Engineer: The target is NADPH-dependent 7-cyano-7-deazaguanine reductase: MADIKILETFPNPAPARDYVIEHTHHEFTSVCPITGHPDFADITVRYVADKICVELKSLKLYFHAYRNEGIFFEAVTNRICDDLGKVLNPRSLMVISEWKARGGFTSRITAEWKRKRKS

The starting design is a 90-residue minibinder: GKWSLMIIGKDDDGEEVAHGNIFIDMDAKEVEVIAARDDDESLKLKKRAEKFVKKYLKGKKVTDELVKELRKELKKELDEKYEYVLRKHQ

Folding the sequences together gives this model.
């Protein structure tokens, strides 16, 4: 089961610069909650780090934890976005999932994370 | 080797969040504590963790066993309600 405790981080090496980090994982899989068959996606994480960055091997392991999860495309995309936001507290974060054909459709889902206001 | 420790608590909505991270470079004998969030809780944790960890490691040879013990001592020093996730980087 996927959990934020899987994710590891390291200090942002260039915190004075707003540089964009983009990681795409091409072999994401989860399970359709209706049919029980695997679904396949490319997952892109695009963010501008504040103080910390996500360690890439841990991100791969975090994605792998979904492989047997019965979860809708919309739910998993938003969960990944929320989990990364909770760990990284980035200046900006967007998670984009692009799903292989299912019932005559391809799907592209974009989740944007926003910092919660203090108070 | 290098270690990292993530301090996990809850936000006002009850959702798990990382409040901070402690990075230990055993070879350089360096410690960096970073508040992941700018709220009062996270900033207080950073301040307390910085003081404790630096004092705890001062004058000691930093070994894997000392770092594992540090996690236990940090839990007592800060608050047992937090989860302290320790990872060794290879």
């Amino acid at each position: 089961m996927a959990d934020i405790k899987i994710l590891e981080t390291f200090p942002n090496p260039a915190p004075a610069r707003d540089y964009v980090i983009e990681h795409t994982h091409h072999e994401f899989t989860s399970v359709c909650p209706i049919t029980g068959h695997p679904d396949f996606a490319d997952i892109t994480v695009r963010y501008v780090a504040d103080k910390i960055c996500v360690e890439l091997k841990s991100l791969k392991l975090y994605f792998h934890a979904y492989r047997n999860e019965g979860i809708f495309f919309e739910a998993v995309t938003n969960r990944i976005c929320d989990d990364l936001g909770k760990v990284l507290n980035p200046r900006s974060l967007m998670v984009i999932s692009e799903w292989k054909a299912r019932g005559g459709f391809t799907s592209r889902i974009t989740a944007e994370w926003k910092r919660k206001r203090k108070s | 080797g290098k270690w990292s420790l993530m301090i996990i608590g809850k936000d006002d909505d009850g959702e798990e969040v990382a409040h901070g991270n402690i990075f230990i470079d055993m070879d350089a004998k360096e410690v960096e504590v970073i508040a992941a969030r700018d709220d009062d809780e996270s900033l207080k944790l950073k301040k307390r963790a910085e003081k404790f960890v630096k004092k705890y490691l001062k004058g000691k040879k930093v070994t894997d066993e000392l770092v594992k013990e540090l996690r236990k001592e940090l839990k007592k020093e800060l608050d047992e309600k937090y989860e302290y996730v320790l990872r060794k980087h290879q």

Where do they meet?

Analyst: The binder's strands lie against target residues 3 to 11, K51, I52 and 86 to 89, with further contacts near the target's tail. All structures and binding effects here are computed, not measured. Each variant is compared with the parent, the best design so far.

Engineer: Binder D40, in the first helix, forms a salt bridge with target K118. Would D to P at position 40 disrupt binding?

Analyst: No, predicted binding looks undisturbed, and the parent stays. Proline makes no lasting contact, so that bridge seems dispensable.

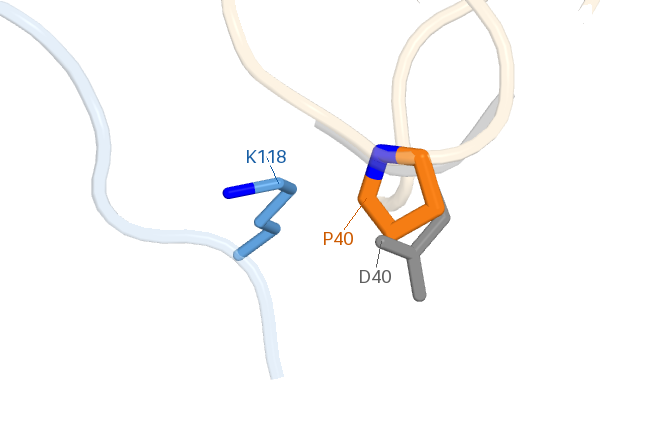
D to P at position 40 near target K118, with the old side chain gray, the new one orange and target residues blue. Dashes in these pictures mark polar contacts in a single prediction; some don't hold up in repeat predictions, and the text doesn't count them.

Engineer: Binder H89, in a loop, rests against target E8 and hydrogen-bonds to it. Could H to I at position 89 give a tighter hold?

Analyst: No, a looser hold is predicted. Isoleucine only grazes E8, and its side chain cannot hydrogen-bond, which probably explains the loss.

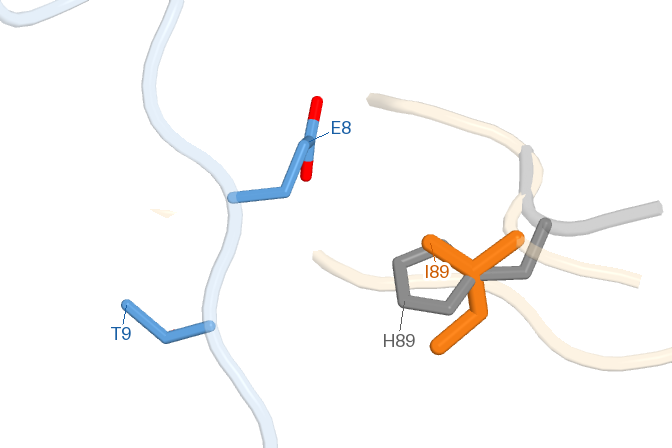
H to I at position 89, with target E8 and T9.

Engineer: On the binder's second strand, E15 pairs with target K86, and F23 covers target T9, F10, P11 and I52. Does E to D at position 15 with F to E at position 23 lose affinity?

Analyst: Yes, predicted affinity falls sharply, and no reliable pose emerges. Putting a charge on that largely nonpolar patch is a plausible cause, though either swap could contribute.

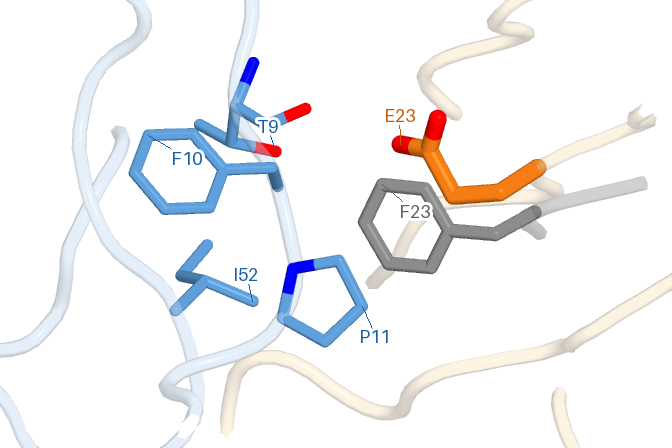
F to E at position 23, with target T9, F10, P11 and I52.

Engineer: Binder strand residues M6 and A18 both touch target V87, and A18 bonds backbone to backbone with target K86. Is M to R at position 6 with A to E at position 18 an upgrade or a downgrade?

Analyst: A large predicted downgrade. E18 keeps alanine's contacts, but R6 trades V87 for the backbone of target I4, K5 and L7, and binder I8 leaves I4. Charges may suit this greasy area poorly.

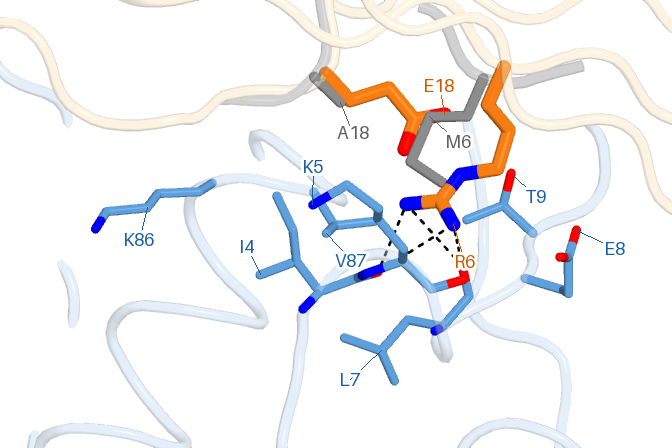
M to R at position 6 and A to E at position 18, with target I4, K5, L7, K86 and V87.

Engineer: Back to binder H89, bonded to target E8. Evaluate H to K at position 89: better, worse or equivalent?

Analyst: A better binder in the model, and the new parent. Lysine hydrogen-bonds to the backbone of target T9 instead. Given the isoleucine result, this position seems to want a hydrogen-bond donor.

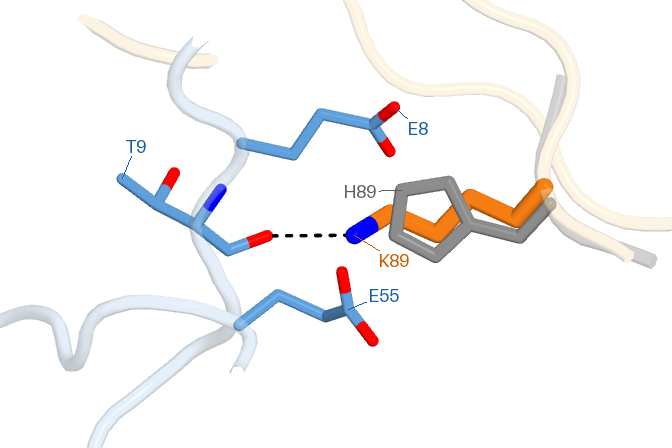
H to K at position 89, with target E8, T9 and E55.

Engineer: Binder A35, on the third strand, just brushes target K51. Is A to Y at position 35 favourable or unfavourable?

Analyst: Unfavourable, by prediction, so the parent stands. A backbone hydrogen bond to K51 appears, but binder M6 loses target V87. The ring may shift how the sheet sits.

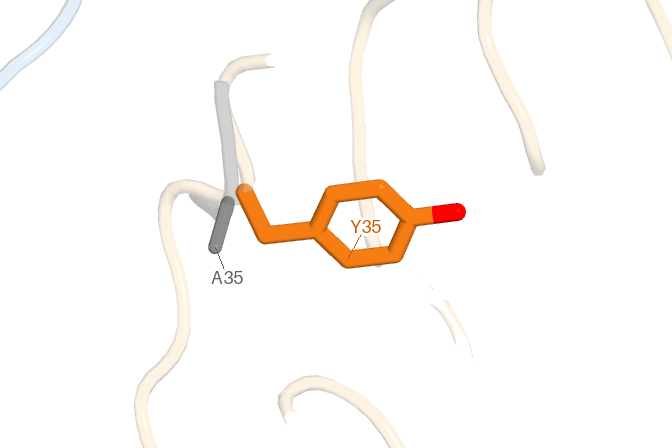
A to Y at position 35, with no target residue close enough to draw.

Engineer: Binder loop residue A36 makes a backbone hydrogen bond to target N89. Would A to R at position 36 disrupt binding?

Analyst: Yes, predicted binding is badly disrupted, with no dependable pose. Arginine may be too large for the space.

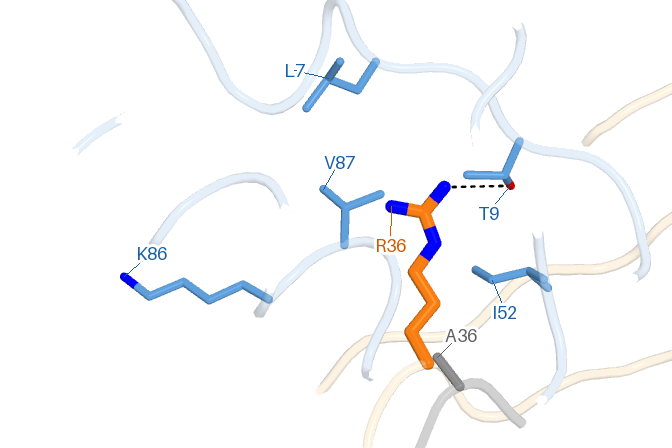
A to R at position 36, with target L7, T9, I52 and V87.

Engineer: Binder V17, on the second strand, leans on target K86. Could V to M at position 17 tighten the hold?

Analyst: No, the modelled hold stays similar, and valine remains. Methionine leans on K86 too, so either nonpolar side chain seems adequate.

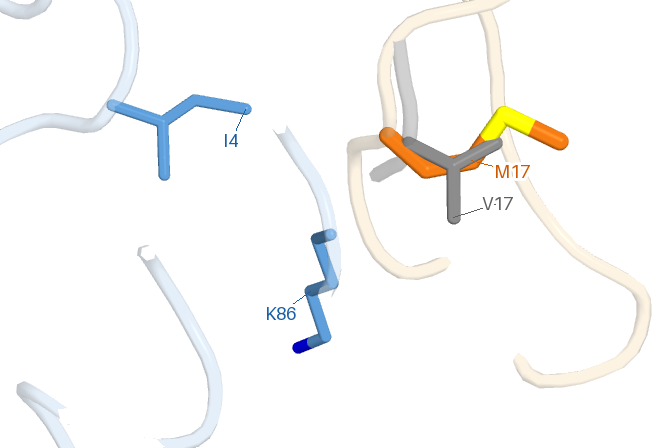
V to M at position 17, with target I4 and K86.

Engineer: Binder A35 again, at the fringe of target K51. Does A to W at position 35 lose affinity?

Analyst: Yes, a loss is predicted. Tryptophan hardly reaches K51, while binder M6 leaves target V87 and binder R37 leaves target N89. As with tyrosine, bulk apparently unsettles other contacts.

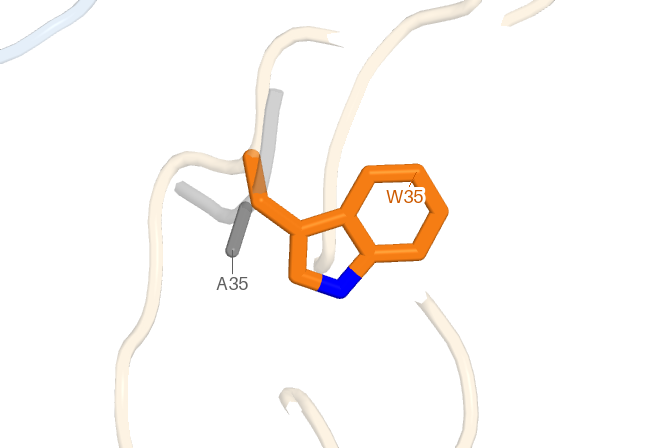
A to W at position 35, with no target residue close enough to draw.

Engineer: Binder A18 contacts target K86 and V87, and binder A36 bonds to target N89. Is A to R at position 18 with A to S at position 36 an upgrade or a downgrade?

Analyst: A steep predicted downgrade, without a trustworthy pose. Arginine might crowd the backbone pairing at K86, but serine's share is unknown.

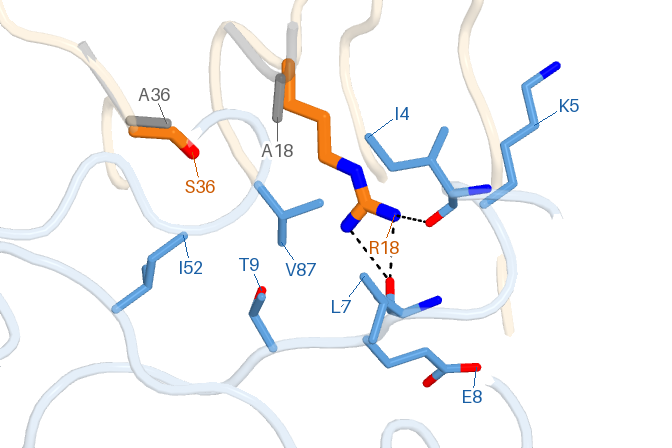
A to R at position 18 and A to S at position 36, with target L7, I52 and V87.

Engineer: Binder K75, in the second helix, has no stable target contact. Binder R87, on the last strand, bonds to the backbone of target K5 and I6 and forms a salt bridge with target E8. How does K to A at position 75 with R to L at position 87 compare?

Analyst: A worse binder, as computed. A75 stays clear of the target, and leucine merely rests on E8. The missing polar bonds are the likelier cause, though neither swap is isolated.

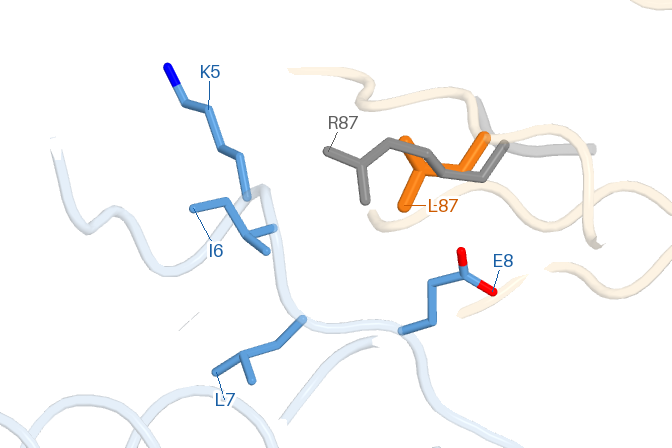
R to L at position 87, with target K5, I6 and E8.

Engineer: Binder A36 still has its backbone bond to target N89. Is A to W at position 36 favourable or unfavourable?

Analyst: Strongly unfavourable in the prediction, and the pose becomes uncertain. Tryptophan and arginine differ chemically but are both large, suggesting limited room.

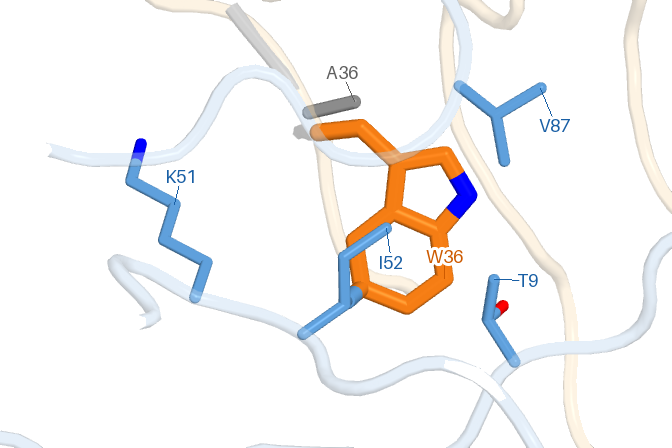
A to W at position 36, with target K51, I52 and V87.

Engineer: Binder R87 holds target K5, I6 and E8. Would R to H at position 87 disrupt binding?

Analyst: No, it enhances predicted binding and becomes the parent. Histidine gives up the I6 bond and the salt bridge, but still bonds to K5's backbone and lies against E8. That backbone bond, which leucine lacks, may matter more than charge.

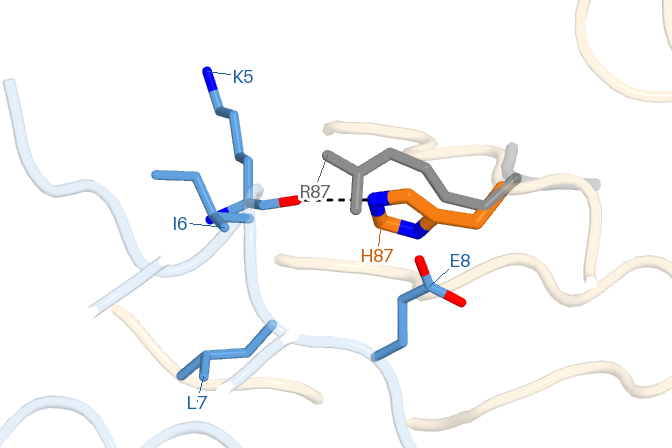
R to H at position 87, with target K5, I6 and E8.

Engineer: Binder F23 spreads over target T9, F10 and P11. Could F to L at position 23 give a tighter hold?

Analyst: No, a much looser one is expected. Leucine reaches only P11, while binder M6 loses target V87 and binder I34 loses target K51. The patch seems to need the ring's breadth.

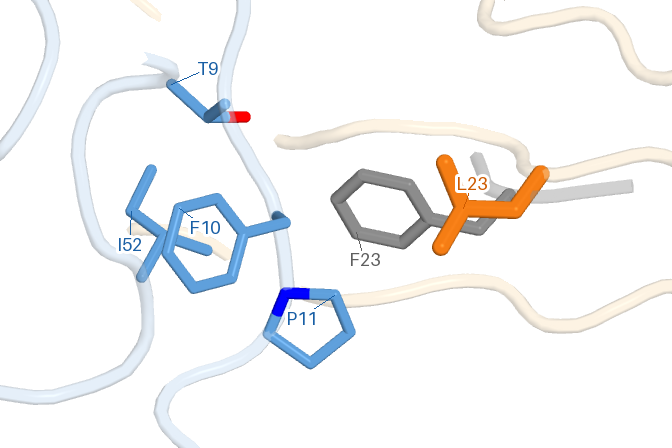
F to L at position 23, with target T9, F10, P11 and I52.

Engineer: Binder A36 bonds to target N89, and binder E83, on the last strand, pairs with target K5. Does A to V at position 36 with E to D at position 83 lose affinity?

Analyst: No, it gains predicted affinity, and both swaps enter the parent. Valine keeps the N89 bond and nestles against target I52, while aspartate keeps the salt bridge and packs against K5. Either snugger fit could be responsible.

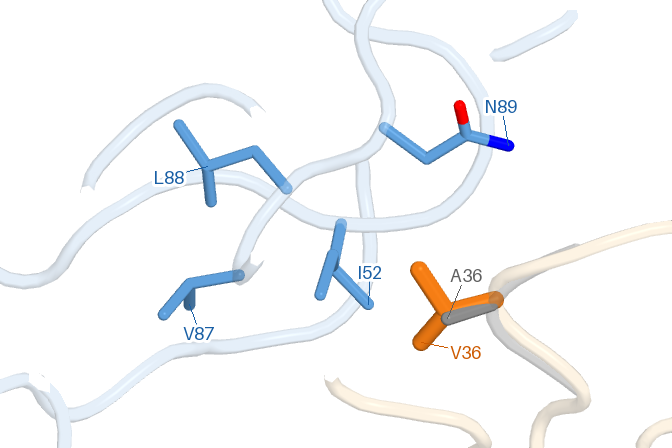
A to V at position 36, with target I52, V87 and N89.

Engineer: Binder V67, in the second helix, makes no lasting target contact. Is V to I at position 67 an upgrade or a downgrade?

Analyst: Neither; the model shows a sideways move, so valine stays. Isoleucine also sits off the interface, which probably explains it.

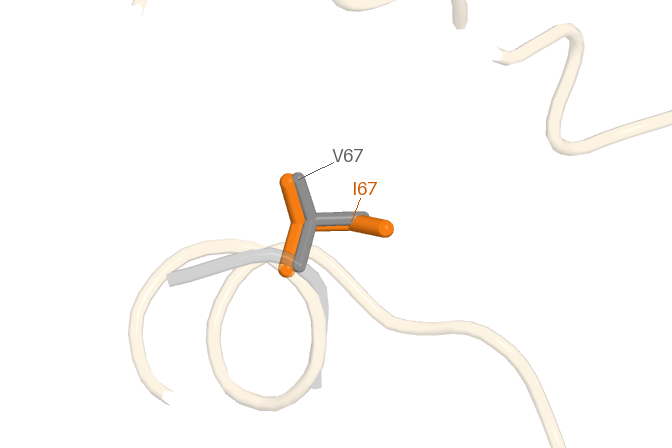
V to I at position 67, with no target residue close enough to draw.

Engineer: Binder M6 sits against target V87. Evaluate M to N at position 6.

Analyst: A far worse binder, by prediction. Asparagine makes no stable contact, binder I8 leaves target I4 and K5, and binder D11 loses target K116. Methionine's long nonpolar chain probably helps seat the whole strand.

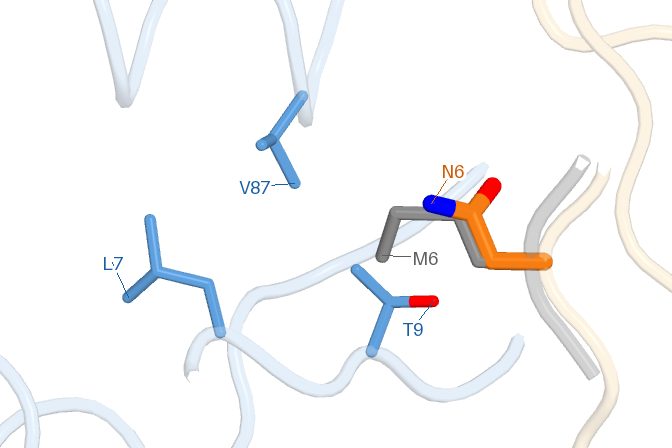
M to N at position 6, with target L7, T9 and V87.

Engineer: Binder loop residue D12 grazes target S119, and binder E32, on the third strand, touches target P11. Is D to E at position 12 with E to K at position 32 favourable or unfavourable?

Analyst: Very unfavourable, as modelled. E12 has no lasting contact and K32 still touches P11, yet binder M6 and I8 lose their packing. The local contacts don't explain that shift.

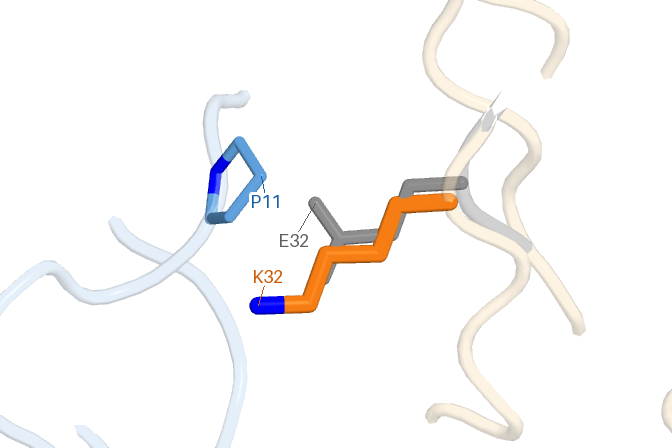
E to K at position 32, with target P11.

Engineer: Binder E16, on the second strand, touches target I4 near the like-charged target D3. Binder E30, on the third, has no regular partner. Would E to Q at position 16 with E to K at position 30 disrupt binding?

Analyst: Yes, predicted binding weakens. Q16 only skims target K86, K30 finds no partner, and binder I8 and D11 lose their contacts. Any relief from repulsion seems outweighed, though the swaps can't be separated.

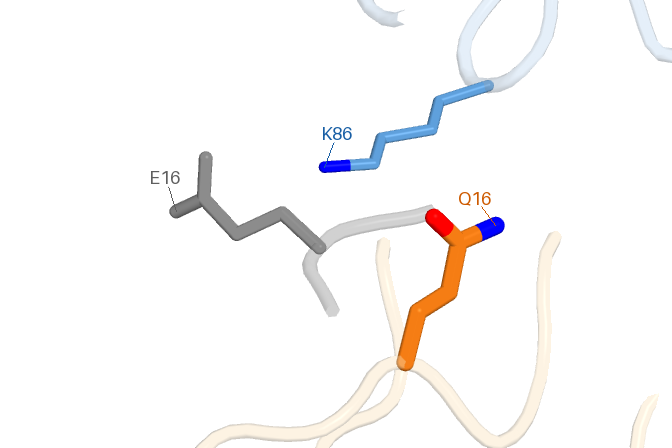
E to Q at position 16 near target K86, with the old binder laid onto the new pose.

Engineer: Which design comes out best?

Analyst: The one carrying V36, D83, H87 and K89, predicted with a confident interface to bind far better than the start: GKWSLMIIGKDDDGEEVAHGNIFIDMDAKEVEVIAVRDDDESLKLKKRAEKFVKKYLKGKKVTDELVKELRKELKKELDEKYDYVLHKKQ

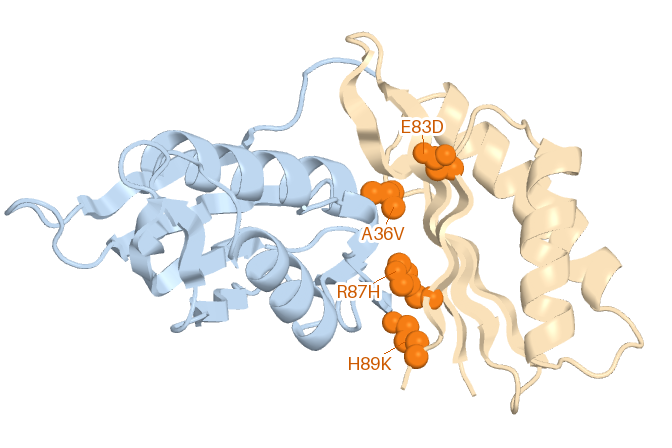
The final complex, target pale blue and binder pale orange, with side chains that differ from the start as orange spheres.

Engineer: So what does this target want from a binder?

Analyst: The predictions favour phenylalanine at binder position 23 over target T9, F10, P11 and I52, and methionine at 6 against target V87. They favour small side chains at 35 and 36, with valine at 36 reaching target I52, and histidine at 87 and lysine at 89 bonding to the backbone of target K5 and T9. The best design also keeps alanine at 18 for backbone pairing with target K86, isoleucine at 8 and 34 for packing, and an acid at 83 facing target K5.

They disfavour bulk at 35 or 36, a smaller side chain at 23, polar ones at 6, and purely nonpolar ones at 89 and probably 87. Charge at 18 is suspect too, though it appears only alongside other swaps.